Mutating a nanobody against a bacterial thioesterase

The target is a bacterial thioesterase, or possibly one domain of it.

Target sequence: MKAELRPGLTFSWQYTVPPKATVPRLYDDIPGCPEMPDVLATGYMVGIMECACLQMLREHLDWPREQSLGTLVSFSHLAPTPPGMTVTVKGQLVEVDGRRLRFELSAWDGEDKISEGVHERHLIDAGRFNEKVAAKAARQHKHA

Starting nanobody, numbered sequentially along the chain: EVQLVESGGGLVQAGGSLRLSCVASGIDISDHIMAWYRQPPGNERDWVATISDARISYADSVKGRFTVSRDNAKNTLYLQMNSLEPEDTATYYCWDLHSDIWGQGTLVTVSS

Predicted starting complex, target first:
């Protein structure tokens, strides 16, 4: 860890919504989704909220050897955002319990508050995690 | 102009209580993430508590003794401080995460 993670740390990150982030574009292979409104998808917004935490963590962790995994998301989606608008995510680390981190997050698109909620992440060693994933992938092969 | 103004600080004996207020003007804070911080004399600013729409978080050092709340009709954030200890002596600041605006602070002195 390059810098201490302690409750009370704050951060801000901006992200301009690309055309690919809308429901019809993001899920263009799922029936019905191409017909949906062309606004920021809730799933992509959750990813933007997560990535804001990752920007802060890159400055505090021994990146990329130390990583984190998202373990909980609980976010409202309060207003639509068309592509081309810039989302500002602001957050605060509110709990550190061993390797478990809890964040309070809020997001604004320049006109409206679009999200608020909590996110939890678990700190990991990337090498050890990748080995576990590879073992799981190997178990997918069935005996014929 | 957006301003946060703290009040309610003062001298109190250990074991006593104080209620701090933070009045916001120029913005509506009813749906903002708001926090209290404190700066003990000669030390760095420490986080105390955070309030959002449905959730409240406290630093371990104040949990069970301090309560944050807000009154949206008055556009005001509160900090109820009970069972005060000399270690709680600090200048207390309110902060709006959304606007990134700080108040000027209110001094709390806890005597033994």
């Amino acid at each position: 860890m390059k810098a201490e993670l302690r409750p009370g740390l704050t951060f801000s990150w901006q992200y301009t919504v690309p055309p690919k982030a809308t429901v019809p574009r993001l899920y263009d292979d799922i029936p019905g989704c191409p017909e949906m409104p062309d606004v920021l998808a809730t799933g992509y917004m959750v990813g933007i909220m997560e990535c804001a935490c990752l920007q802060m963590l890159r400055e505090h962790l021994d990146w990329p050897r130390e990583q984190s995994l998202g373990t909980l998301v609980s976010f409202s989606h309060l207003a639509p955002t068309p592509p081309g608008m810039t989302v500002t995510v602001k957050g605060q680390l509110v709990e550190v319990d061993g390797r478990r981190l809890r964040f309070e997050l809020s997001a604004w698109d320049g006109e409206d508050k679009i999200s608020e909620g909590v996110h939890e992440r678990h700190l990991i060693d990337a090498g050890r995690f990748n080995e576990k994933v590879a073992a799981k992938a190997a178990r997918q092969h069935k005996h014929a | 102009e957006v301003q946060l103004v703290e009040s309610g600080g003062g001298l109190v004996q250990a074991g006593g209580s104080l209620r701090l207020s933070c009045v916001a003007s120029g913005i509506d804070i009813s749906d903002h993430i708001m926090a209290w911080y404190r700066q003990p004399p000669g030390n760095e600013r420490d986080w105390v508590a955070t309030i959002s729409d449905a959730r409240i978080s406290y630093a371990d050092s104040v949990k069970g003794r301090f309560t944050v709340s807000r009154d949206n009709a008055k556009n005001t954030l509160y900090l109820q401080m009970n069972s005060l200890e000399p270690e709680d002596t600090a200048t207390y600041y309110c902060w709006d995460l959304h606007s990134d605006i700080w108040g000027q602070g209110t001094l709390v002195t806890v005597s033994s």

All structures and changes in binding below are computed predictions, and none has been checked by experiment.

The first mutant is A54G, in the binder's CDR2, where the alanine has no lasting contact with the target. The change seems to help predicted binding, so this mutant becomes the working design. Glycine makes no steady contact either, but elsewhere binder W47 now rests against target Q92, and binder R55 is no longer close to the similarly charged target R102. Glycine allows backbone angles that alanine disfavors, so it may let the loop settle more comfortably, though the contacts at this position offer no explanation.

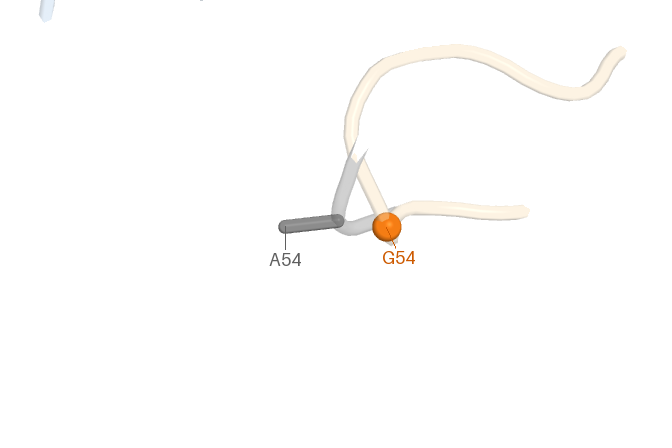
A54G is shown with no target residue near enough to draw, in the close-up colors of gray for the old side chain, orange for the new one and blue for the target. Each close-up shows one of several predicted models, with close polar atoms joined by dashes; the text goes by what most predictions agree on, which may be fewer bonds.

L97P changes a CDR3 leucine that lies against target K90. In terms of predicted binding, it makes the binder far inferior to the working design, and leucine stays. The mutant cannot be placed on the target with any confidence, so there are no new contacts to read. Proline shortens the side chain's reach and constrains the backbone, and either effect could disturb CDR3.

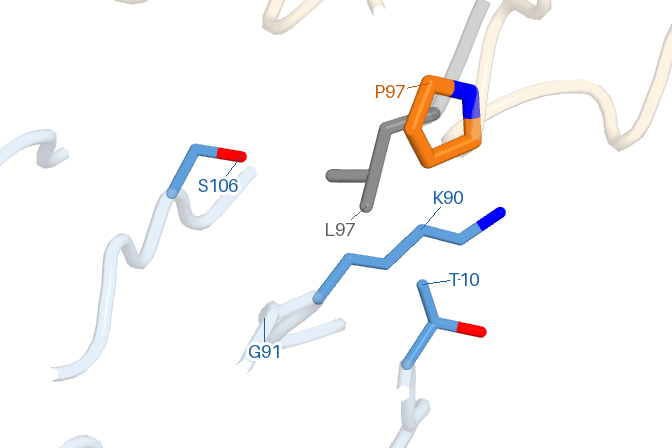
L97P is overlaid on the working design's pose, with target T10, K90, G91 and S106.

L97N replaces the same leucine, beside target K90, with asparagine. If the binder is given this mutation, it is predicted to bind much worse, so the working design is unchanged. Again no reliable binding geometry emerges. Asparagine has none of proline's backbone restrictions, which suggests that the leucine side chain itself matters, probably because it covers the hydrocarbon part of the target lysine better than a small polar amide can.

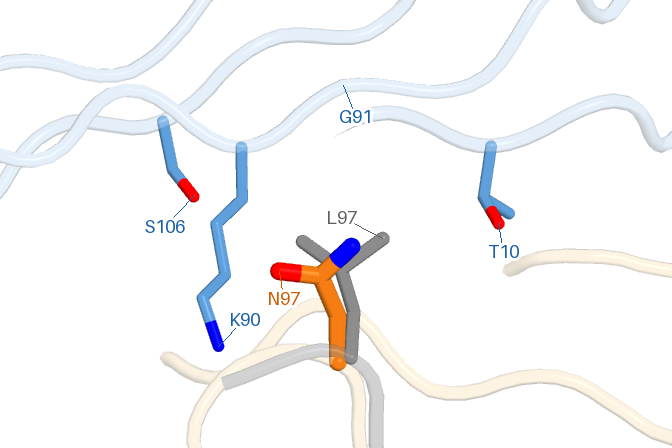
L97N is superimposed on the working design's pose beside target T10, K90, G91 and S106.

S57K alters a CDR2 serine that touches target V94. With lysine in place, the binder is expected to underperform the working design, and the mutation is dropped. Binder K57 forms a salt bridge with target E95 but also comes close to target R102, while binder W47 loses its contact with target Q92. Opposite charges sit side by side on this patch, so repulsion from the arginine, plus the cost of partly shielding a lysine from water, may outweigh the salt bridge.

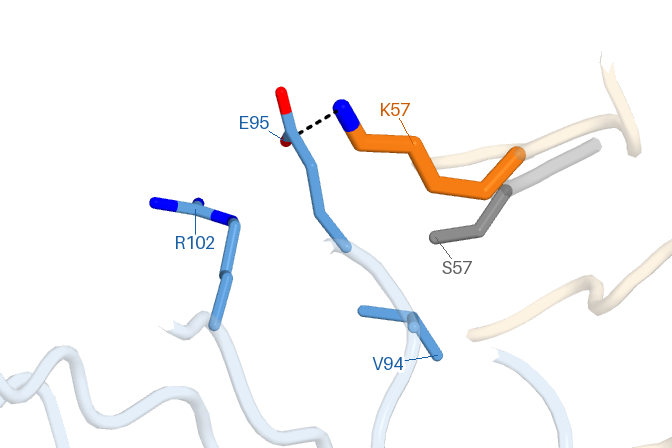
S57K is shown with target V94, E95 and R102.

I33Y and R55F come together. In CDR1, I33 sits against target E104, L105 and E116, while in CDR2, R55 forms a salt bridge with target E104 and lies along V118. When both mutations are present, the binder's modelled hold loosens sharply, and neither is kept. No dependable complex is predicted. Tyrosine may be too bulky for the isoleucine's space, and phenylalanine cannot form a salt bridge, but the two effects cannot be separated here.

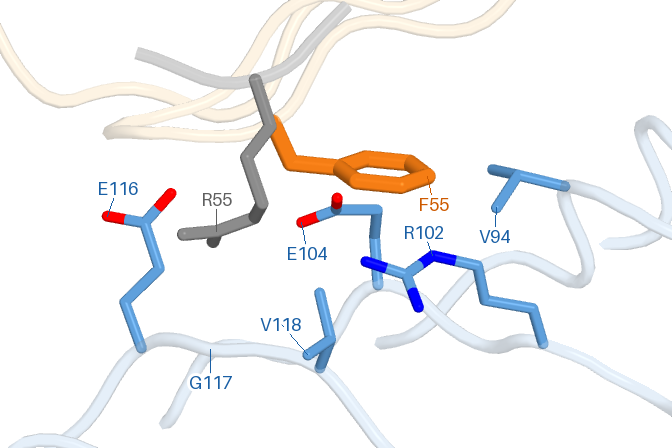
R55F is laid onto the working design's pose, with target residues including R102, E104, E116 and V118.

I33V trims one carbon from the binder isoleucine that touches target E104, L105 and E116. The change seems to hurt predicted binding badly, so isoleucine stays. Valine reaches only target E104. Elsewhere, binder W47 comes away from target Q92 and V94, and binder D53 loses its backbone hydrogen bond to target E116. New contacts from binder W95 to target Q92 and from binder D100 to target K90 evidently do not compensate. The likely lesson is that this spot needs the full length of isoleucine for a snug fit.

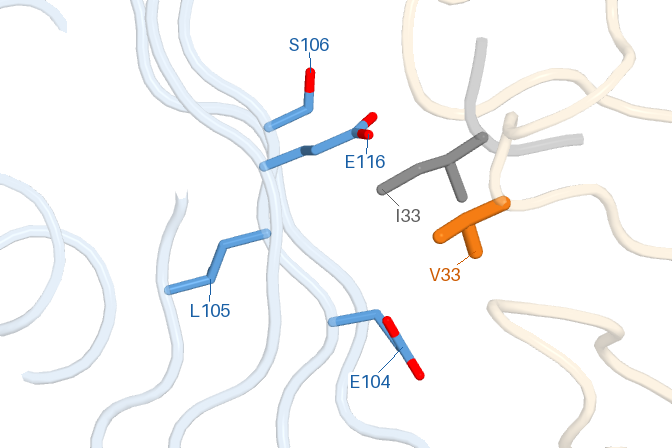
I33V is shown against target E104, L105, S106 and E116.

D53R reverses a charge in CDR2, where the aspartate has a backbone hydrogen bond to target E116 and sits near that residue's negative charge. The mutation presumably leaves predicted binding about on par with the working design, and it is not adopted. The arginine only grazes target E116. Binder D31 gains a salt bridge with target K113, but binder R55 is again near target R102, and binder W47 leaves target Q92. Relieving the acid-to-acid repulsion may simply be offset by the other shifts.

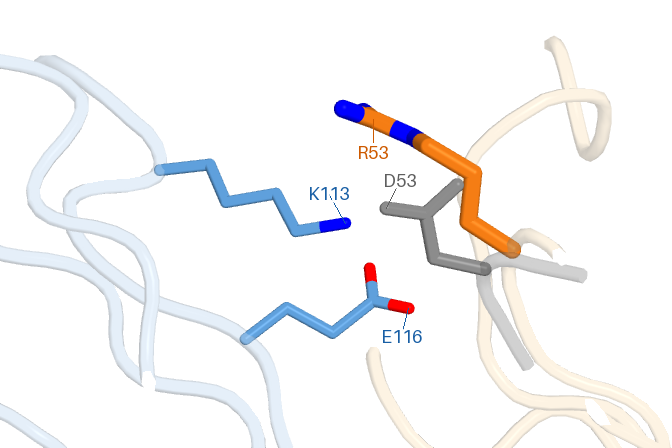
D53R is shown near target K113 and E116.

The next mutant combines I33F with R55P, replacing the binder isoleucine that meets target E104, L105 and E116 and the binder arginine that pairs with target E104 and touches V118. Given these two mutations, the binder is expected to bind far worse, and both are discarded. Its position on the target is uncertain. A rigid ring might crowd position 33, and proline removes the charge and could distort CDR2, but neither can be blamed individually.

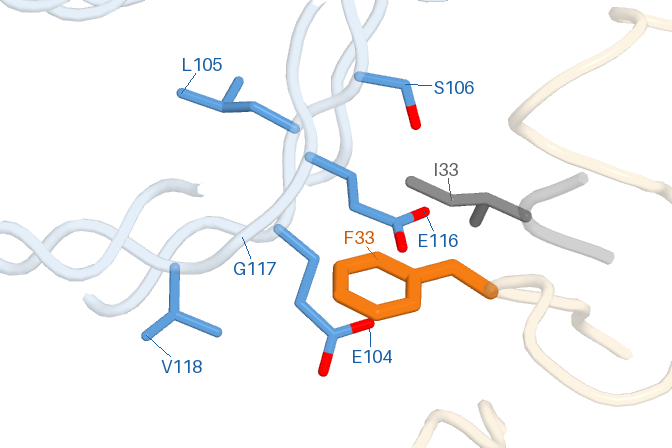
I33F is shown with target E104, L105, S106, E116, G117 and V118.

D31Y is paired with L97Q. Binder D31, in CDR1, makes a backbone hydrogen bond to target K113, and binder L97 leans on target K90. With both mutations in place, the binder falls short of the working design in the prediction, so neither carries forward. Y31 retains the backbone bond, while Q97 still touches target K90 and adds a hydrogen bond to target S106. Glutamine may be long enough to mimic part of leucine's packing while being too polar to replace it, although the tyrosine could also contribute to the loss.

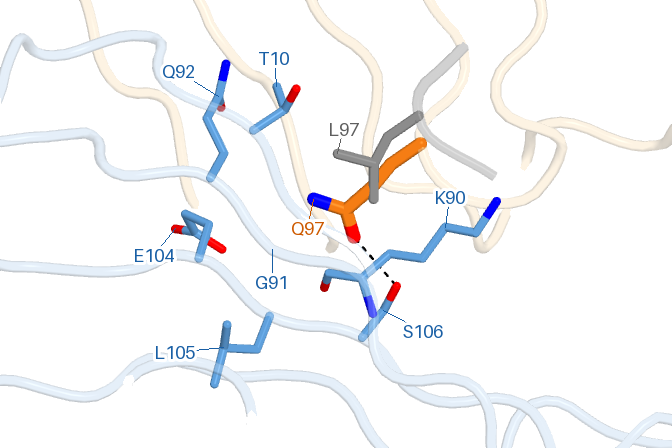
L97Q is shown among target residues including T10, K90, G91 and S106.

T50M and H98F change two polar binder residues. T50 hydrogen bonds to target Q92, while H98 has a backbone hydrogen bond to target K90 and rests against target W108. With this pair present, the predicted grip weakens greatly, and the working design stands. There is no trustworthy arrangement to inspect. Methionine lacks threonine's hydroxyl and needs more room, and phenylalanine lacks histidine's ring nitrogens, so either could be responsible.

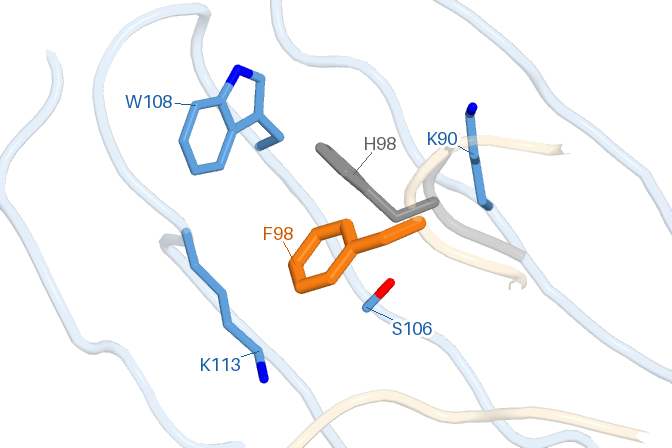
H98F is shown with target K90, S106, W108 and K113.

I33V with R55S shrinks both the binder isoleucine over target E104, L105 and E116 and the binder arginine that reaches target E104 and V118. The combination seems to do severe damage to predicted binding and is set aside. The complex is too uncertain to assign contacts. Since I33V is already very costly alone, this mutant says little about serine at 55, even though serine cannot keep the salt bridge.

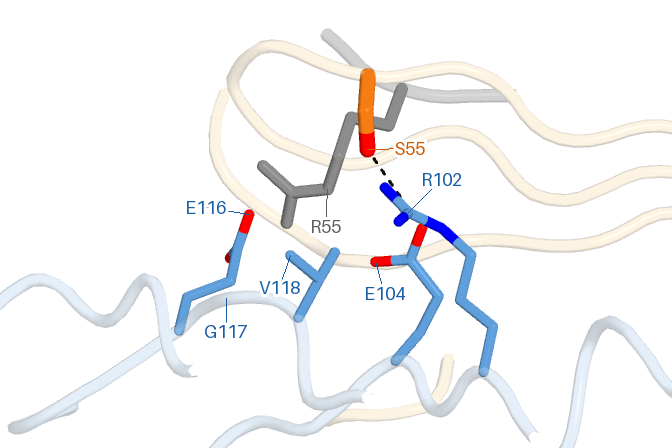
R55S is shown with target R102, E104, E116, G117 and V118.

S57Y puts an aromatic ring in place of the binder serine that touches target V94. For predicted binding, this makes the mutant far superior to the working design, which it now replaces. Y57 spreads across target V94, E95, R102 and E104 and hydrogen bonds to E104. Binder D31 gains a salt bridge with target K113, and binder T50 meets target V94. Tyrosine probably suits this patch because its ring covers the valine and the hydrocarbon stems of the charged residues, while its hydroxyl finds a partner without bringing a charge as lysine does.

Meanwhile, binder W47 loses target Q92 and V94, and binder D53 loses its backbone bond to target E116. The same losses accompany I33V, so they appear not to decide the outcome by themselves.

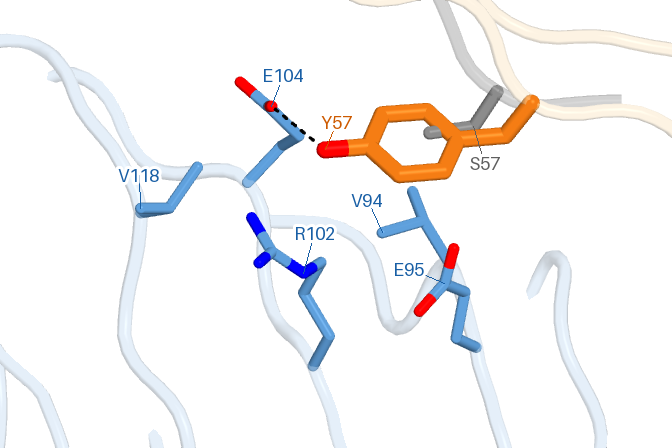
S57Y is shown with target V94, E95, R102, E104 and V118.

Y57V and H98Y are introduced together. Binder Y57 covers target V94, E95, R102 and E104, and binder H98 now hydrogen bonds to target W108 as well as touching it and keeping its backbone bond to target K90. If the binder receives both, it is predicted to bind much more weakly, so Y57 and H98 stay. No convincing bound position is found. Valine has neither tyrosine's reach nor its hydroxyl, and a larger ring at 98 may not fit, but their shares of the loss are unknown.

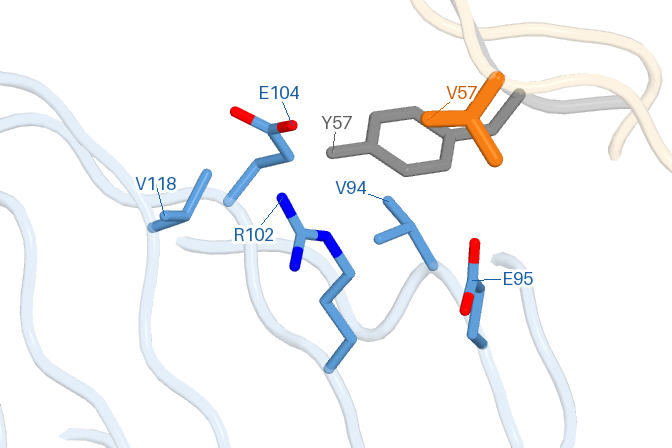
Y57V is shown beside target V94, E95, R102, E104 and V118.

S52R arrives with L97V. In the working design, binder S52 hydrogen bonds to target E104, and binder L97 lies over target K90 and G91. With these substitutions, the binder is computed to trail the working design by a wide margin, and both are rejected. Its placement is again unreliable. Although arginine complements glutamate in charge, it may not fit where binder I33, R55 and Y57 already gather around target E104. Valine may also be too short at 97, and neither mutation is tested alone.

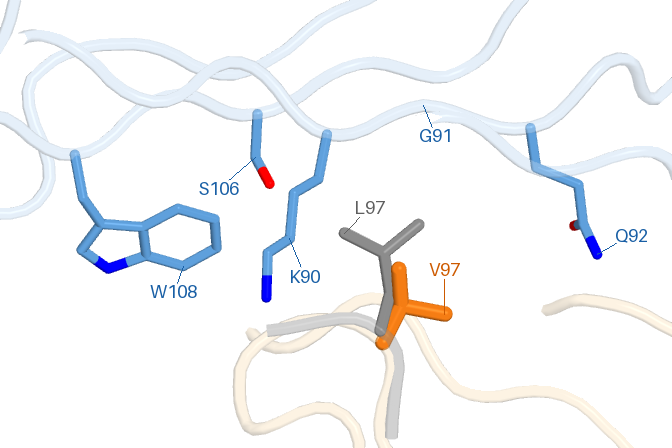
L97V is overlaid on the working design's pose, with target K90, G91, Q92, S106 and W108.

Y57D and D100Q replace the binder tyrosine spanning target V94, E95, R102 and E104 and a CDR3 aspartate that only brushes target K90. Once both are present, the expected hold on the target slackens dramatically, and neither is retained. The prediction settles on no clear complex. Aspartate at 57 gives up the ring and would put a negative charge near target E95 and E104, which is a plausible cause, though D100Q cannot be ruled out.

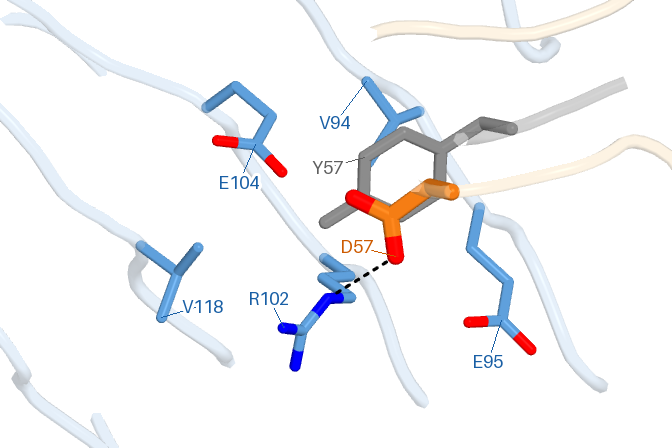
Y57D is shown near target V94, E95, R102, E104 and V118.

I56T is combined with D100E. Binder I56 has no persistent target contact, and binder D100 is only just within reach of target K90. The pair seems to improve predicted binding, and both mutations enter the working design. T56 likewise makes no steady contact, while E100 lies against target K90 and forms a salt bridge with it. Binder L97 also picks up target T10, and binder T50 loses target V94. Glutamate's extra carbon probably brings its charge within range of the lysine, but an indirect contribution from I56T remains possible.

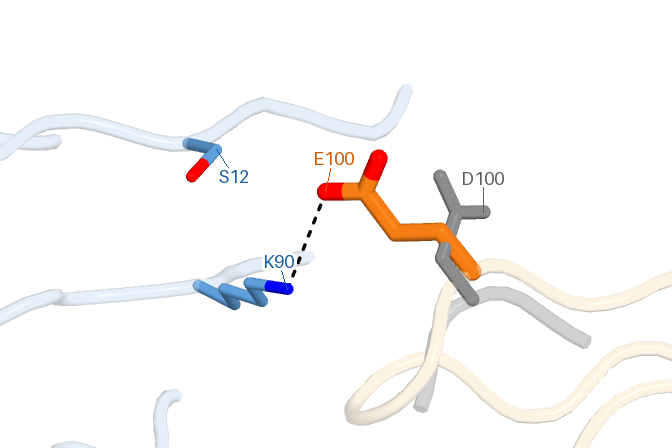
D100E is shown with target S12 and K90.

The best design overall carries A54G, I56T, S57Y and D100E. It is predicted to bind far better than the starting nanobody, and its interface is modelled with confidence.

Final sequence: EVQLVESGGGLVQAGGSLRLSCVASGIDISDHIMAWYRQPPGNERDWVATISDGRTYYADSVKGRFTVSRDNAKNTLYLQMNSLEPEDTATYYCWDLHSEIWGQGTLVTVSS

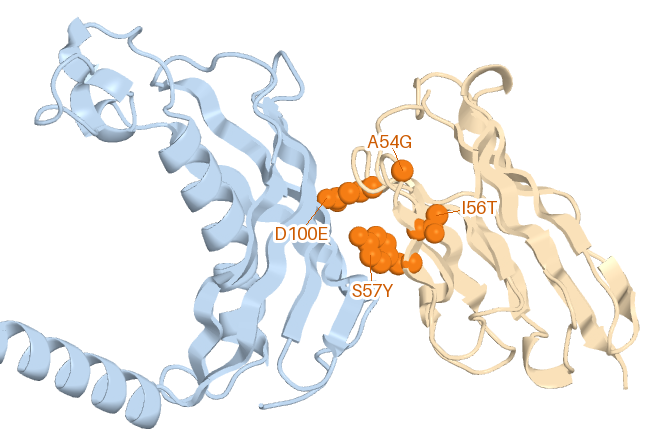
The final complex has the target in pale blue and the binder in pale orange, with side chains that differ from the start as orange spheres.

The predictions favor a binder that fits closely across the target's exposed strands. The clearest preference is for tyrosine at binder position 57, which covers target V94, E95, R102 and E104 and, in the final model, hydrogen bonds to R102 and E104. Aliphatic side chains of a particular size also matter: isoleucine at 33 over target E104 and L105, and leucine at 97 over target T10, K90 and G91. Glycine is favored at 54, and glutamate at 100 reaches target K90, though its benefit is seen only alongside threonine at 56.

Around these positions, the best model keeps small hydroxyl residues at binder 50 and 52 for target Q92 and E104, respectively, arginine at 55 for target E104, and histidine at 98 against target W108. These are changed only in paired mutations, so their individual importance is less certain. Binder framework residues Y37, which hydrogen bonds to target G8 and Q92, and W47, which rests on target P7 and G8, also take part but are never varied.

The predictions argue against shortening binder I33, putting proline or a small polar residue at 97, or placing a charge at 57, and more tentatively against aromatic rings at 33. On this surface of mixed charges, a new salt bridge or hydrogen bond does not guarantee better predicted binding, and it looks most useful when it preserves the packing and avoids nearby like charges.